# Minibinder design review: ferrous iron transport protein A

The target is ferrous iron transport protein A from Acetobacteraceae.

Target sequence: MRLTQLSVASHSVIDHIEPLGPDDVIARRLGELGFVPGEPVRMIAHGPLGGDPVAVEIGFTRFALRQAEADRVILRSDPGERLAAE

Starting binder sequence: NPSPGATEQADPDIKDPAYWAFVYIFRAYDARRAGDRRFYRRSRRRAESYLRKIRREQPEFYEAWLAYFNGHLN

Here is the predicted structure of the unmutated complex.
Amino acid sequence: MRLTQLSVASHSVIDHIEPLGPDDVIARRLGELGFVPGEPVRMIAHGPLGGDPVAVEIGFTRFALRQAEADRVILRSDPGERLAAE
Amino acid sequence: NPSPGATEQADPDIKDPAYWAFVYIFRAYDARRAGDRRFYRRSRRRAESYLRKIRREQPEFYEAWLAYFNGHLN
Repeated sequence: MRLTQLSVASHSVIDHIEPLGPDDVIARRLGELGFVPGEPVRMIAHGPLGGDPVAVEIGFTRFALRQAEADRVILRSDPGERLAAE
Repeated sequence: NPSPGATEQADPDIKDPAYWAFVYIFRAYDARRAGDRRFYRRSRRRAESYLRKIRREQPEFYEAWLAYFNGHLN
């Protein structure tokens, strides 16, 4: 459901960004960085303290997101295929 | 491997040394796998600097971050 729930090495598809409130600059920035509907995303790493921050990958670009930033990212349904040979 | 090093941030004004330790540990890890020795050395040094800040400012978290650093880079 949320990007924060994606386990390391798993992948999913972004459904939308859920702003925390009106005029959410971080939510807008995420869209500008490529966190857009239909974009595949892969979980690369969880930080050591409760999985904060996380590292994720879109295309060839990797992003370090704090928990609150990653919580804005809503994934489609269940993750599609588990990350395997693809 | 893809070229390492461009780990992007949604909020460039983050001040938390733990966040930046994470960024530079990850950058150094990727740089070593890609064979980019200069970027590896710079990123590792930056990660070490942020670990020292964690030791001073967030000592209760320092051992977790040191273990994380060592597990990825040593």

All structures and changes in binding described here are computed predictions, not measurements.

## 1. Aspartate 11 to leucine

The starting binder is the first template. Its loop residue Asp11 touches target Ile26, forms a salt bridge with Arg66 and lies near the like-charged Glu69. With leucine here, predicted affinity decreases, and the template is kept.

Leu11 lies against target Arg29, Leu30, Leu33, Leu65 and Glu69, while binder Asp16 takes over the salt bridge. Binder Thr7 and Glu8 lose their packing against target Phe63, so accommodating the leucine may disturb the preceding loop.

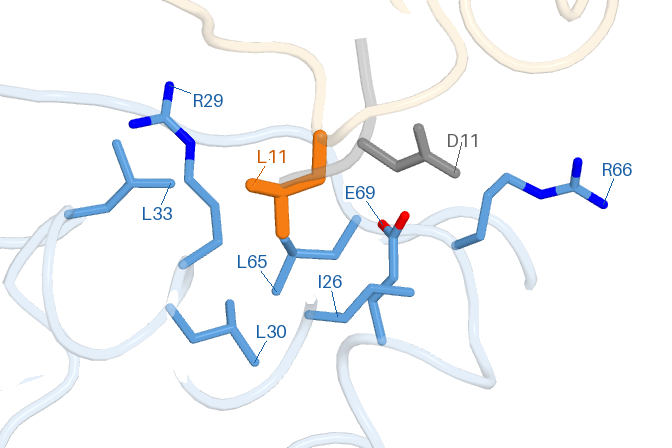
Aspartate 11 to leucine, with the old side chain in gray, the new one in orange and target residues, including Leu30, Arg66 and Glu69, in blue. Each close-up shows one of several predicted models, with close polar atoms joined by dashes; the discussion ignores those that don't recur across predictions.

## 2. Aspartate 30 to glutamate

Asp30, in binder helix 1, forms a salt bridge with target Arg62. Predicted binding is much stronger with glutamate, and this mutant becomes the template.

Glu30 keeps the same partner, and nearby packing shifts. The extra methylene probably lets the charges meet with less strain, though the contacts alone do not explain so large a gain.

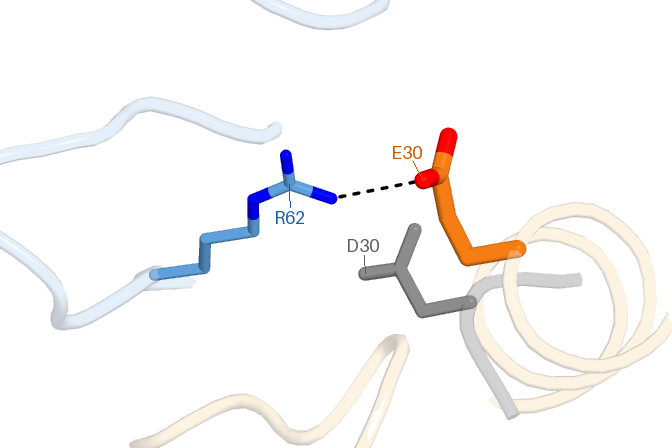
Aspartate 30 to glutamate, beside target Arg62.

## 3. Alanine 64 to leucine

The binder's Ala64, in helix 3, touches target Leu49. Mutation to leucine is expected to hurt badly, so alanine stays.

The leucine reaches target Pro48 as well as Leu49, but binder Phe22 loses contact with target Ala45. Added bulk here may keep the helices from seating closely.

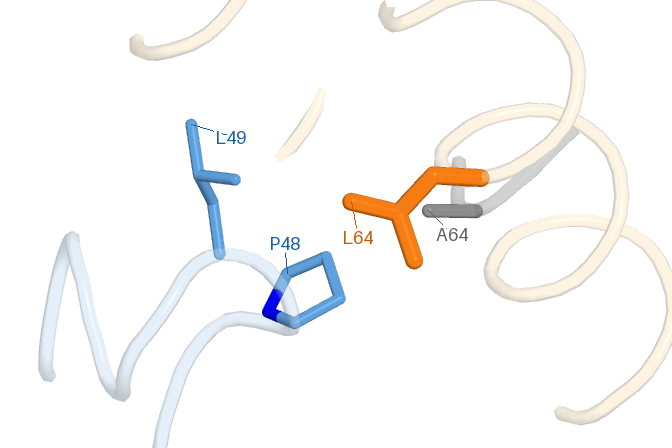
Binder alanine 64 to leucine, with target Pro48 and Leu49.

## 4. Phenylalanine 61 to aspartate

Phe61, also in binder helix 3, rests against target Leu49. Aspartate leaves predicted affinity about the same, and the template does not change.

Asp61 still touches Leu49. Since a small charged group can replace the ring, this contact probably contributes little.

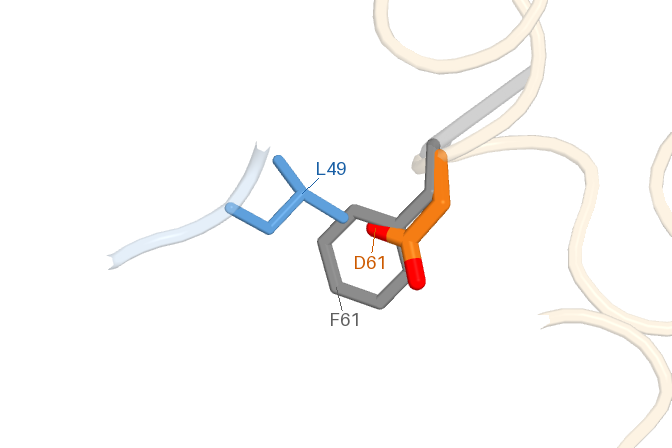
Phenylalanine 61 to aspartate, next to target Leu49.

## 5. Glutamate 8 to valine

Binder loop residue Glu8 touches target Thr61 and Phe63, and its backbone hydrogen-bonds to that of target Arg62 and Ala64. The modelled interface improves with valine, which joins Glu30 in the template.

Val8 packs against target Arg62, Phe63 and Ala64, and the backbone pairing passes to binder Gln9. This shift in register may suit the target strand better, enough to outweigh losses that include the salt bridge from binder Asp11 to target Arg66.

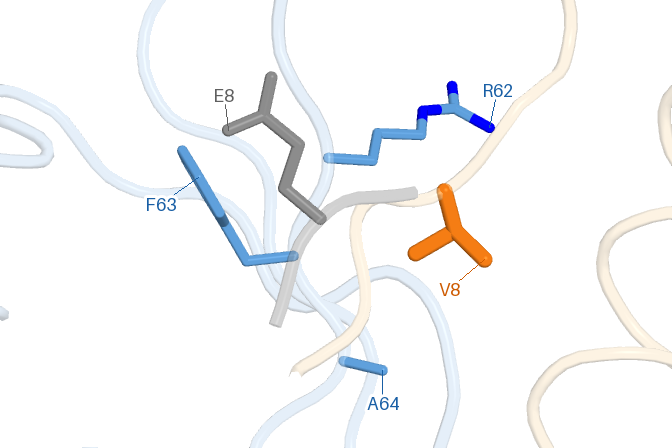
Glutamate 8 to valine, with the old binder laid onto the new pose beside target Arg62, Phe63 and Ala64.

## 6. Phenylalanine 22 to isoleucine

From binder helix 1, Phe22 covers target Ala45, Gly47, Pro53, Val54, Ala55 and Ala64. Predicted affinity decreases sharply with isoleucine, and the mutation is dropped.

The mutant cannot be placed reliably on the target. These small target residues likely form a shallow nonpolar surface that a flat ring covers better than a short, branched side chain.

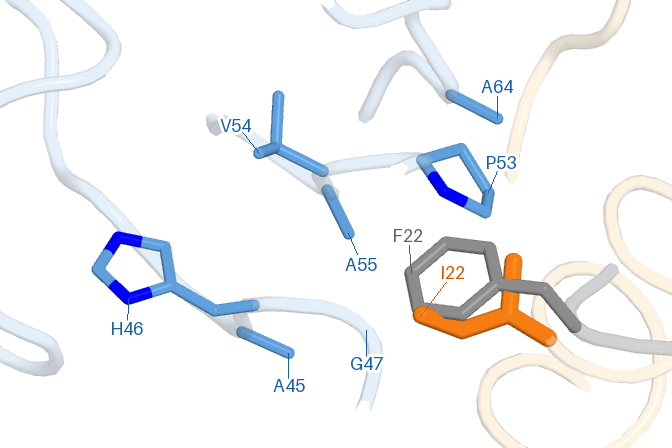
Phenylalanine 22 to isoleucine, among target residues including Ala45, Pro53 and Ala55.

## 7. Glutamine 9 to methionine

In the binder loop, Gln9 now pairs with the backbone of target Arg62 and Ala64 and touches Phe63. Methionine makes predicted binding much weaker, so the template keeps glutamine.

Met9 only grazes target Arg29, Leu33 and Ala64, and the backbone pairing is gone. The more hydrophobic side chain may favor another loop conformation, which would explain how a side-chain mutation removes main-chain bonds.

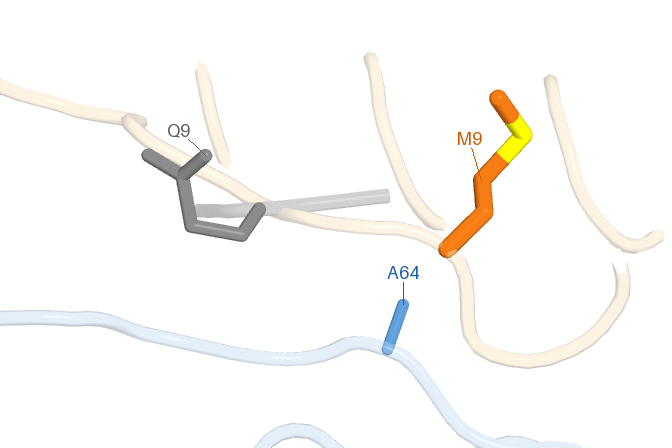
Glutamine 9 to methionine near target Ala64, with the old binder superimposed on the new pose.

## 8. Isoleucine 14 to aspartate

Ile14, further along the binder loop, leans on target Arg66. The modelled interface deteriorates greatly with aspartate, and isoleucine is retained.

Asp14 does form a salt bridge with Arg66. That pairing may not repay the cost of stripping water from the carboxylate and giving up nonpolar packing against the arginine.

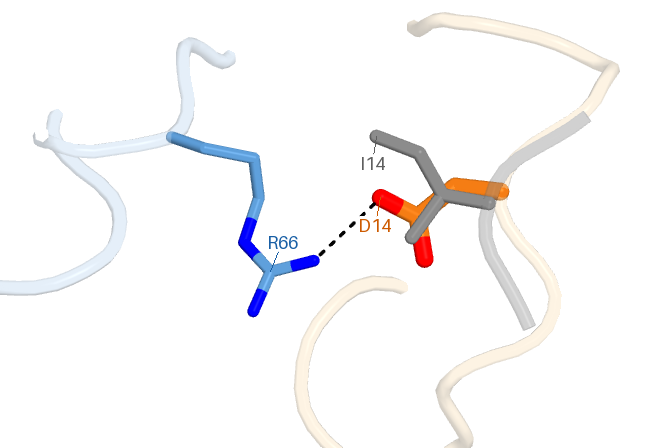
Isoleucine 14 to aspartate, beside target Arg66.

## 9. Phenylalanine 61 to tryptophan

This mutation enlarges the binder ring that meets target Leu49. Predicted binding is essentially unchanged, and Phe61 stays.

Trp61 maintains the contact with Leu49, while binder Ala64 loses its own. The larger ring appears to offer no net benefit.

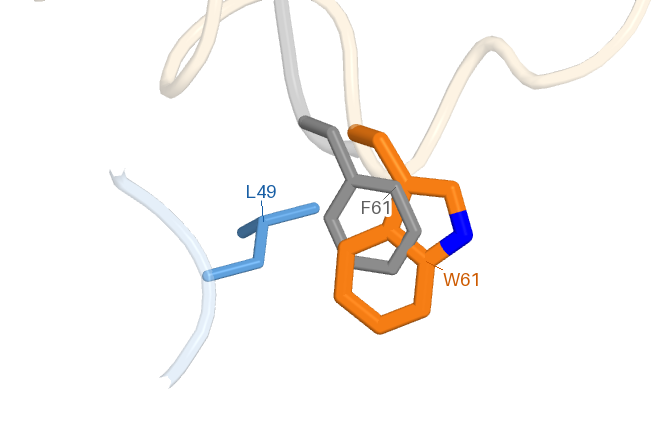
Phenylalanine 61 to tryptophan, with target Leu49.

## 10. Tyrosine 68 to isoleucine

Tyr68, in binder helix 3, hydrogen-bonds to the backbone of target His46 and lies along His46, Gly47 and Pro48. Isoleucine is expected to hurt severely and is not carried forward.

No dependable bound arrangement emerges for this mutant. Isoleucine has neither a side-chain hydrogen-bonding group nor a flat face, and both may be needed to hold this target loop.

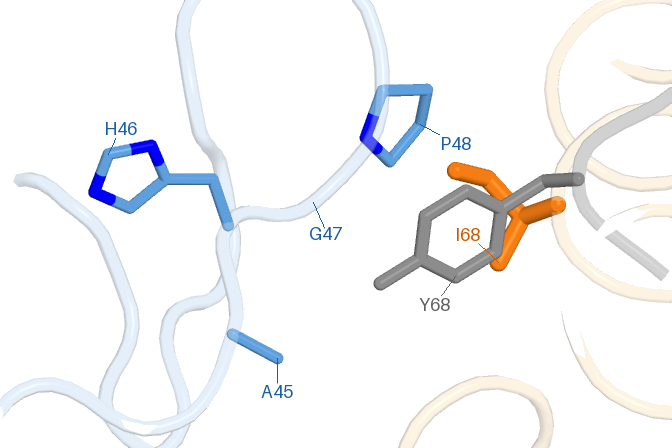
Tyrosine 68 to isoleucine, alongside target Ala45 through Pro48.

## 11. Tyrosine 19 to glutamate

Tyr19, in binder helix 1, contacts target Pro53, Ala64 and Arg66 and hydrogen-bonds to the backbone of that alanine. With glutamate, predicted affinity decreases steeply, so the template stands.

Glu19 still touches target Ala64 but lacks the hydrogen bond and sits near target Glu69. Lost ring packing and repulsion between the acids probably both contribute.

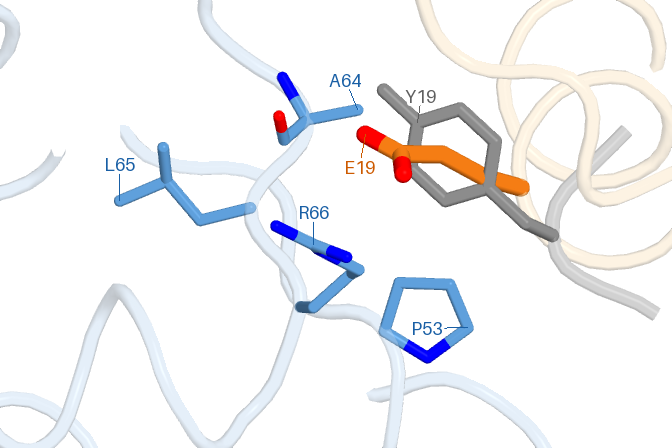
Tyrosine 19 to glutamate, with target Pro53, Ala64, Leu65 and Arg66.

## 12. Tryptophan 65 to leucine

Binder Trp65, in helix 3, sits against target Pro48, Leu49 and Pro53. Predicted binding is far weaker for the leucine mutant, which is set aside.

The binder adopts a different pose, in which the new leucine only brushes target Ala64. This suggests that the broad indole helps fix the binder's orientation on the target loop.

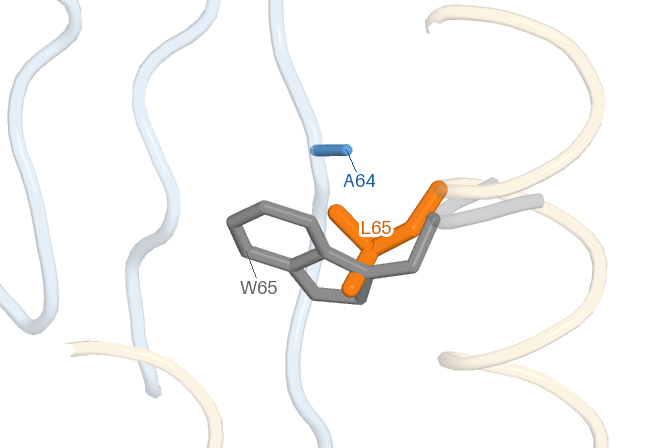
Tryptophan 65 to leucine near target Ala64, with the old binder overlaid on the new pose.

## 13. Phenylalanine 26 to arginine

Phe26, in binder helix 1, contacts target Ile44, Ala45 and Ala55. Arginine causes a large decrease in predicted affinity and is not adopted.

The prediction yields no trustworthy placement of the binder. A likely cause is that these nonpolar strand residues offer nothing to compensate a buried charge.

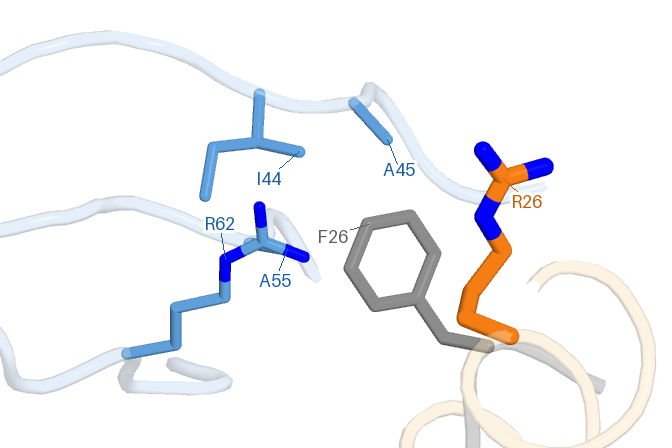
Phenylalanine 26 to arginine, with target Ile44, Ala45, Ala55 and Arg62.

## 14. Phenylalanine 61 to tyrosine

Tyrosine adds a hydroxyl to the binder ring beside target Leu49. Predicted affinity holds roughly steady, leaving the template as it is.

Tyr61 touches Leu49, just as phenylalanine, aspartate and tryptophan do. The position seems peripheral, with little preference for size or polarity.

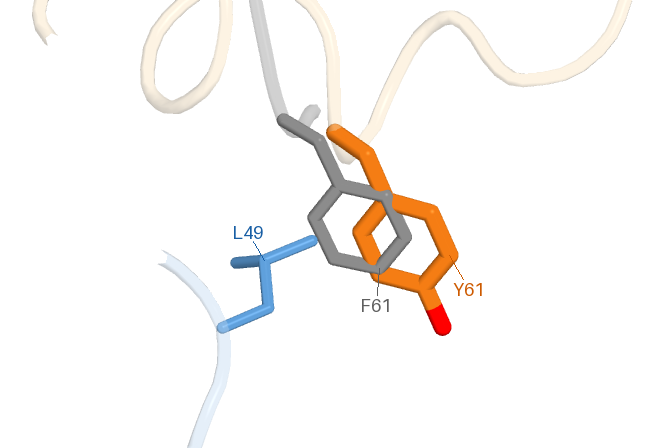
Phenylalanine 61 to tyrosine, beside target Leu49.

## 15. Tyrosine 68 to glutamine

Here glutamine replaces the binder tyrosine that lines target His46, Gly47 and Pro48 and bonds to the His46 backbone. The modelled interface deteriorates, and Tyr68 remains.

Gln68 preserves the hydrogen bond and the contacts with Gly47 and Pro48, but not the packing against His46. The loss is milder than with isoleucine, suggesting that the hydrogen bond and the ring each contribute.

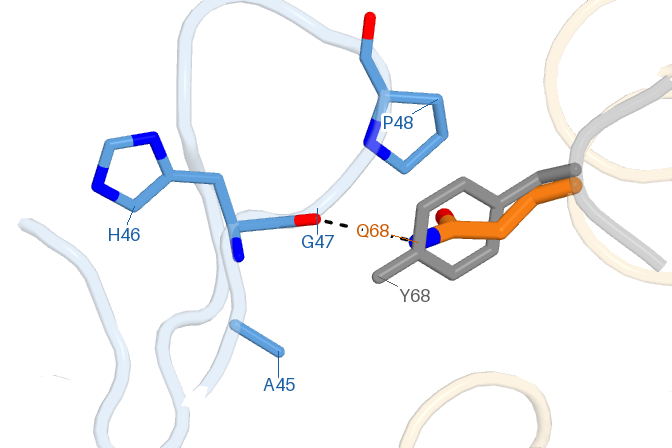
Tyrosine 68 to glutamine, with target Ala45, His46, Gly47 and Pro48.

## 16. Tyrosine 19 to arginine

This mutation puts a positive charge where binder Tyr19 meets target Pro53, Ala64 and Arg66. Predicted binding is much weaker, and the template keeps tyrosine.

Arg19 retains the hydrogen bond to target Ala64 and gains a salt bridge with Glu69. As with glutamate, however, contact with target Pro53 disappears and binder Ile14 leaves target Arg66. The ring's fit apparently matters more than either charge.

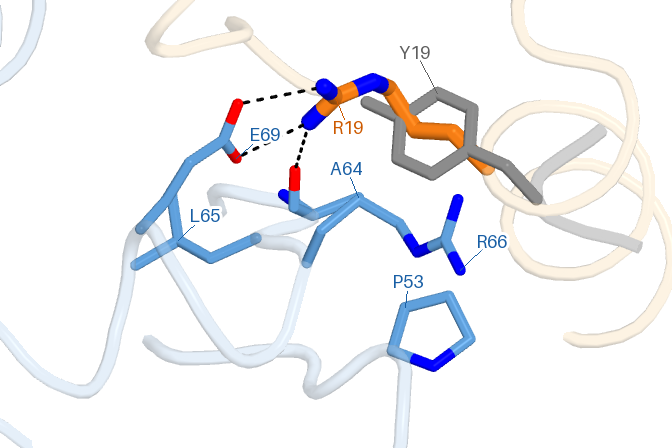
Tyrosine 19 to arginine, among target residues including Pro53, Ala64, Arg66 and Glu69.

## 17. Phenylalanine 22 to tryptophan

Tryptophan brings a larger ring to the patch under binder Phe22, which includes target Ala45, Gly47 and Pro53. The modelled interface deteriorates markedly, so phenylalanine stays.

Trp22 keeps the old contacts except Ala45. Binder Trp65, though, loses target Pro53, and binder Tyr68 loses its packing against target His46 and Gly47. The indole probably crowds these helix 3 neighbors.

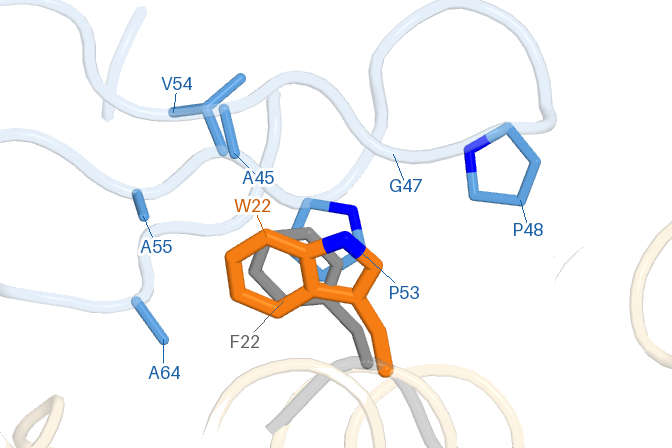
Phenylalanine 22 to tryptophan, with target residues including Gly47, Pro53, Val54 and Ala55.

## 18. Phenylalanine 26 to isoleucine

Isoleucine replaces the binder ring facing target Ile44, Ala45 and Ala55. Predicted affinity increases, and the mutant becomes the template.

The binder's Ile26 touches only target Ala45, and binder Val8 loses contact with target Arg62, so added packing does not explain the gain. A compact nonpolar side chain may simply fit more easily between binder Phe22 and Glu30.

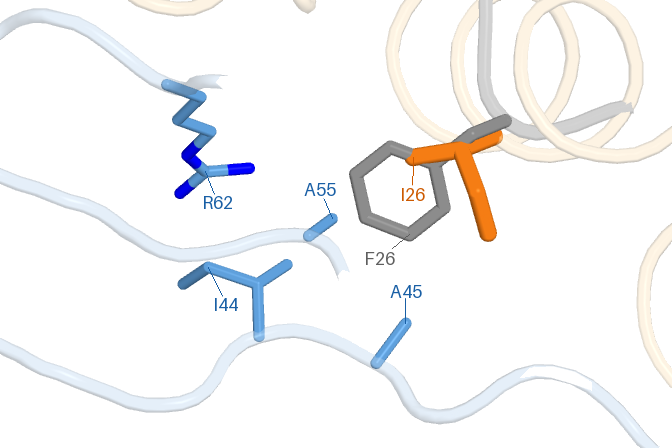
Phenylalanine 26 to isoleucine, with target Ile44, Ala45, Ala55 and Arg62.

## The resulting design and what the target wants

The best design carries glutamate 8 to valine, phenylalanine 26 to isoleucine and aspartate 30 to glutamate. Its predicted binding is much stronger than that of the starting binder, and its interface is modelled with confidence.

Final binder sequence: NPSPGATVQADPDIKDPAYWAFVYIIRAYEARRAGDRRFYRRSRRRAESYLRKIRREQPEFYEAWLAYFNGHLN

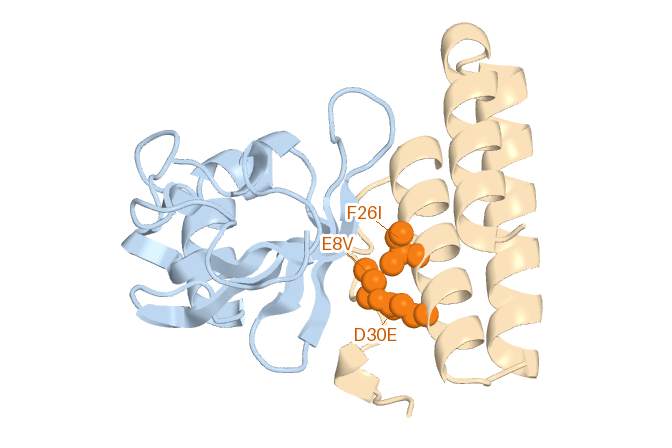
The whole final complex, with the target in pale blue, the binder in pale orange and side chains that differ from the start as orange spheres.

The predictions favor a binder built around aromatic side chains of the right size. Phe22 covers the small nonpolar residues around target Pro53 and Ala55, and Trp65 lies against target Pro48, Leu49 and Pro53. Binder Tyr19 and Tyr68 combine ring packing with hydrogen bonds to the target backbone at Ala64 and His46, respectively. Every replacement tried at these positions is expected to hurt.

Around this core, the models prefer isoleucine at binder position 26, a small alanine at 64, and glutamate at 30 to pair with target Arg62. In the binder loop, they favor Val8 with Gln9 bonded backbone to backbone along the target strand, and nonpolar Ile14 against target Arg66, which also forms a salt bridge with binder Asp16. Aspartate is preferred to leucine at binder position 11, although that comparison precedes the loop's shift in register. Position 61 tolerates every side chain tried.

The predictions argue against extra bulk at binder positions 22 and 64, aliphatic replacements for the rings at 22, 65 and 68, and methionine at 9. They also disfavor the charges tried at 14, 19 and 26, even where a new salt bridge forms.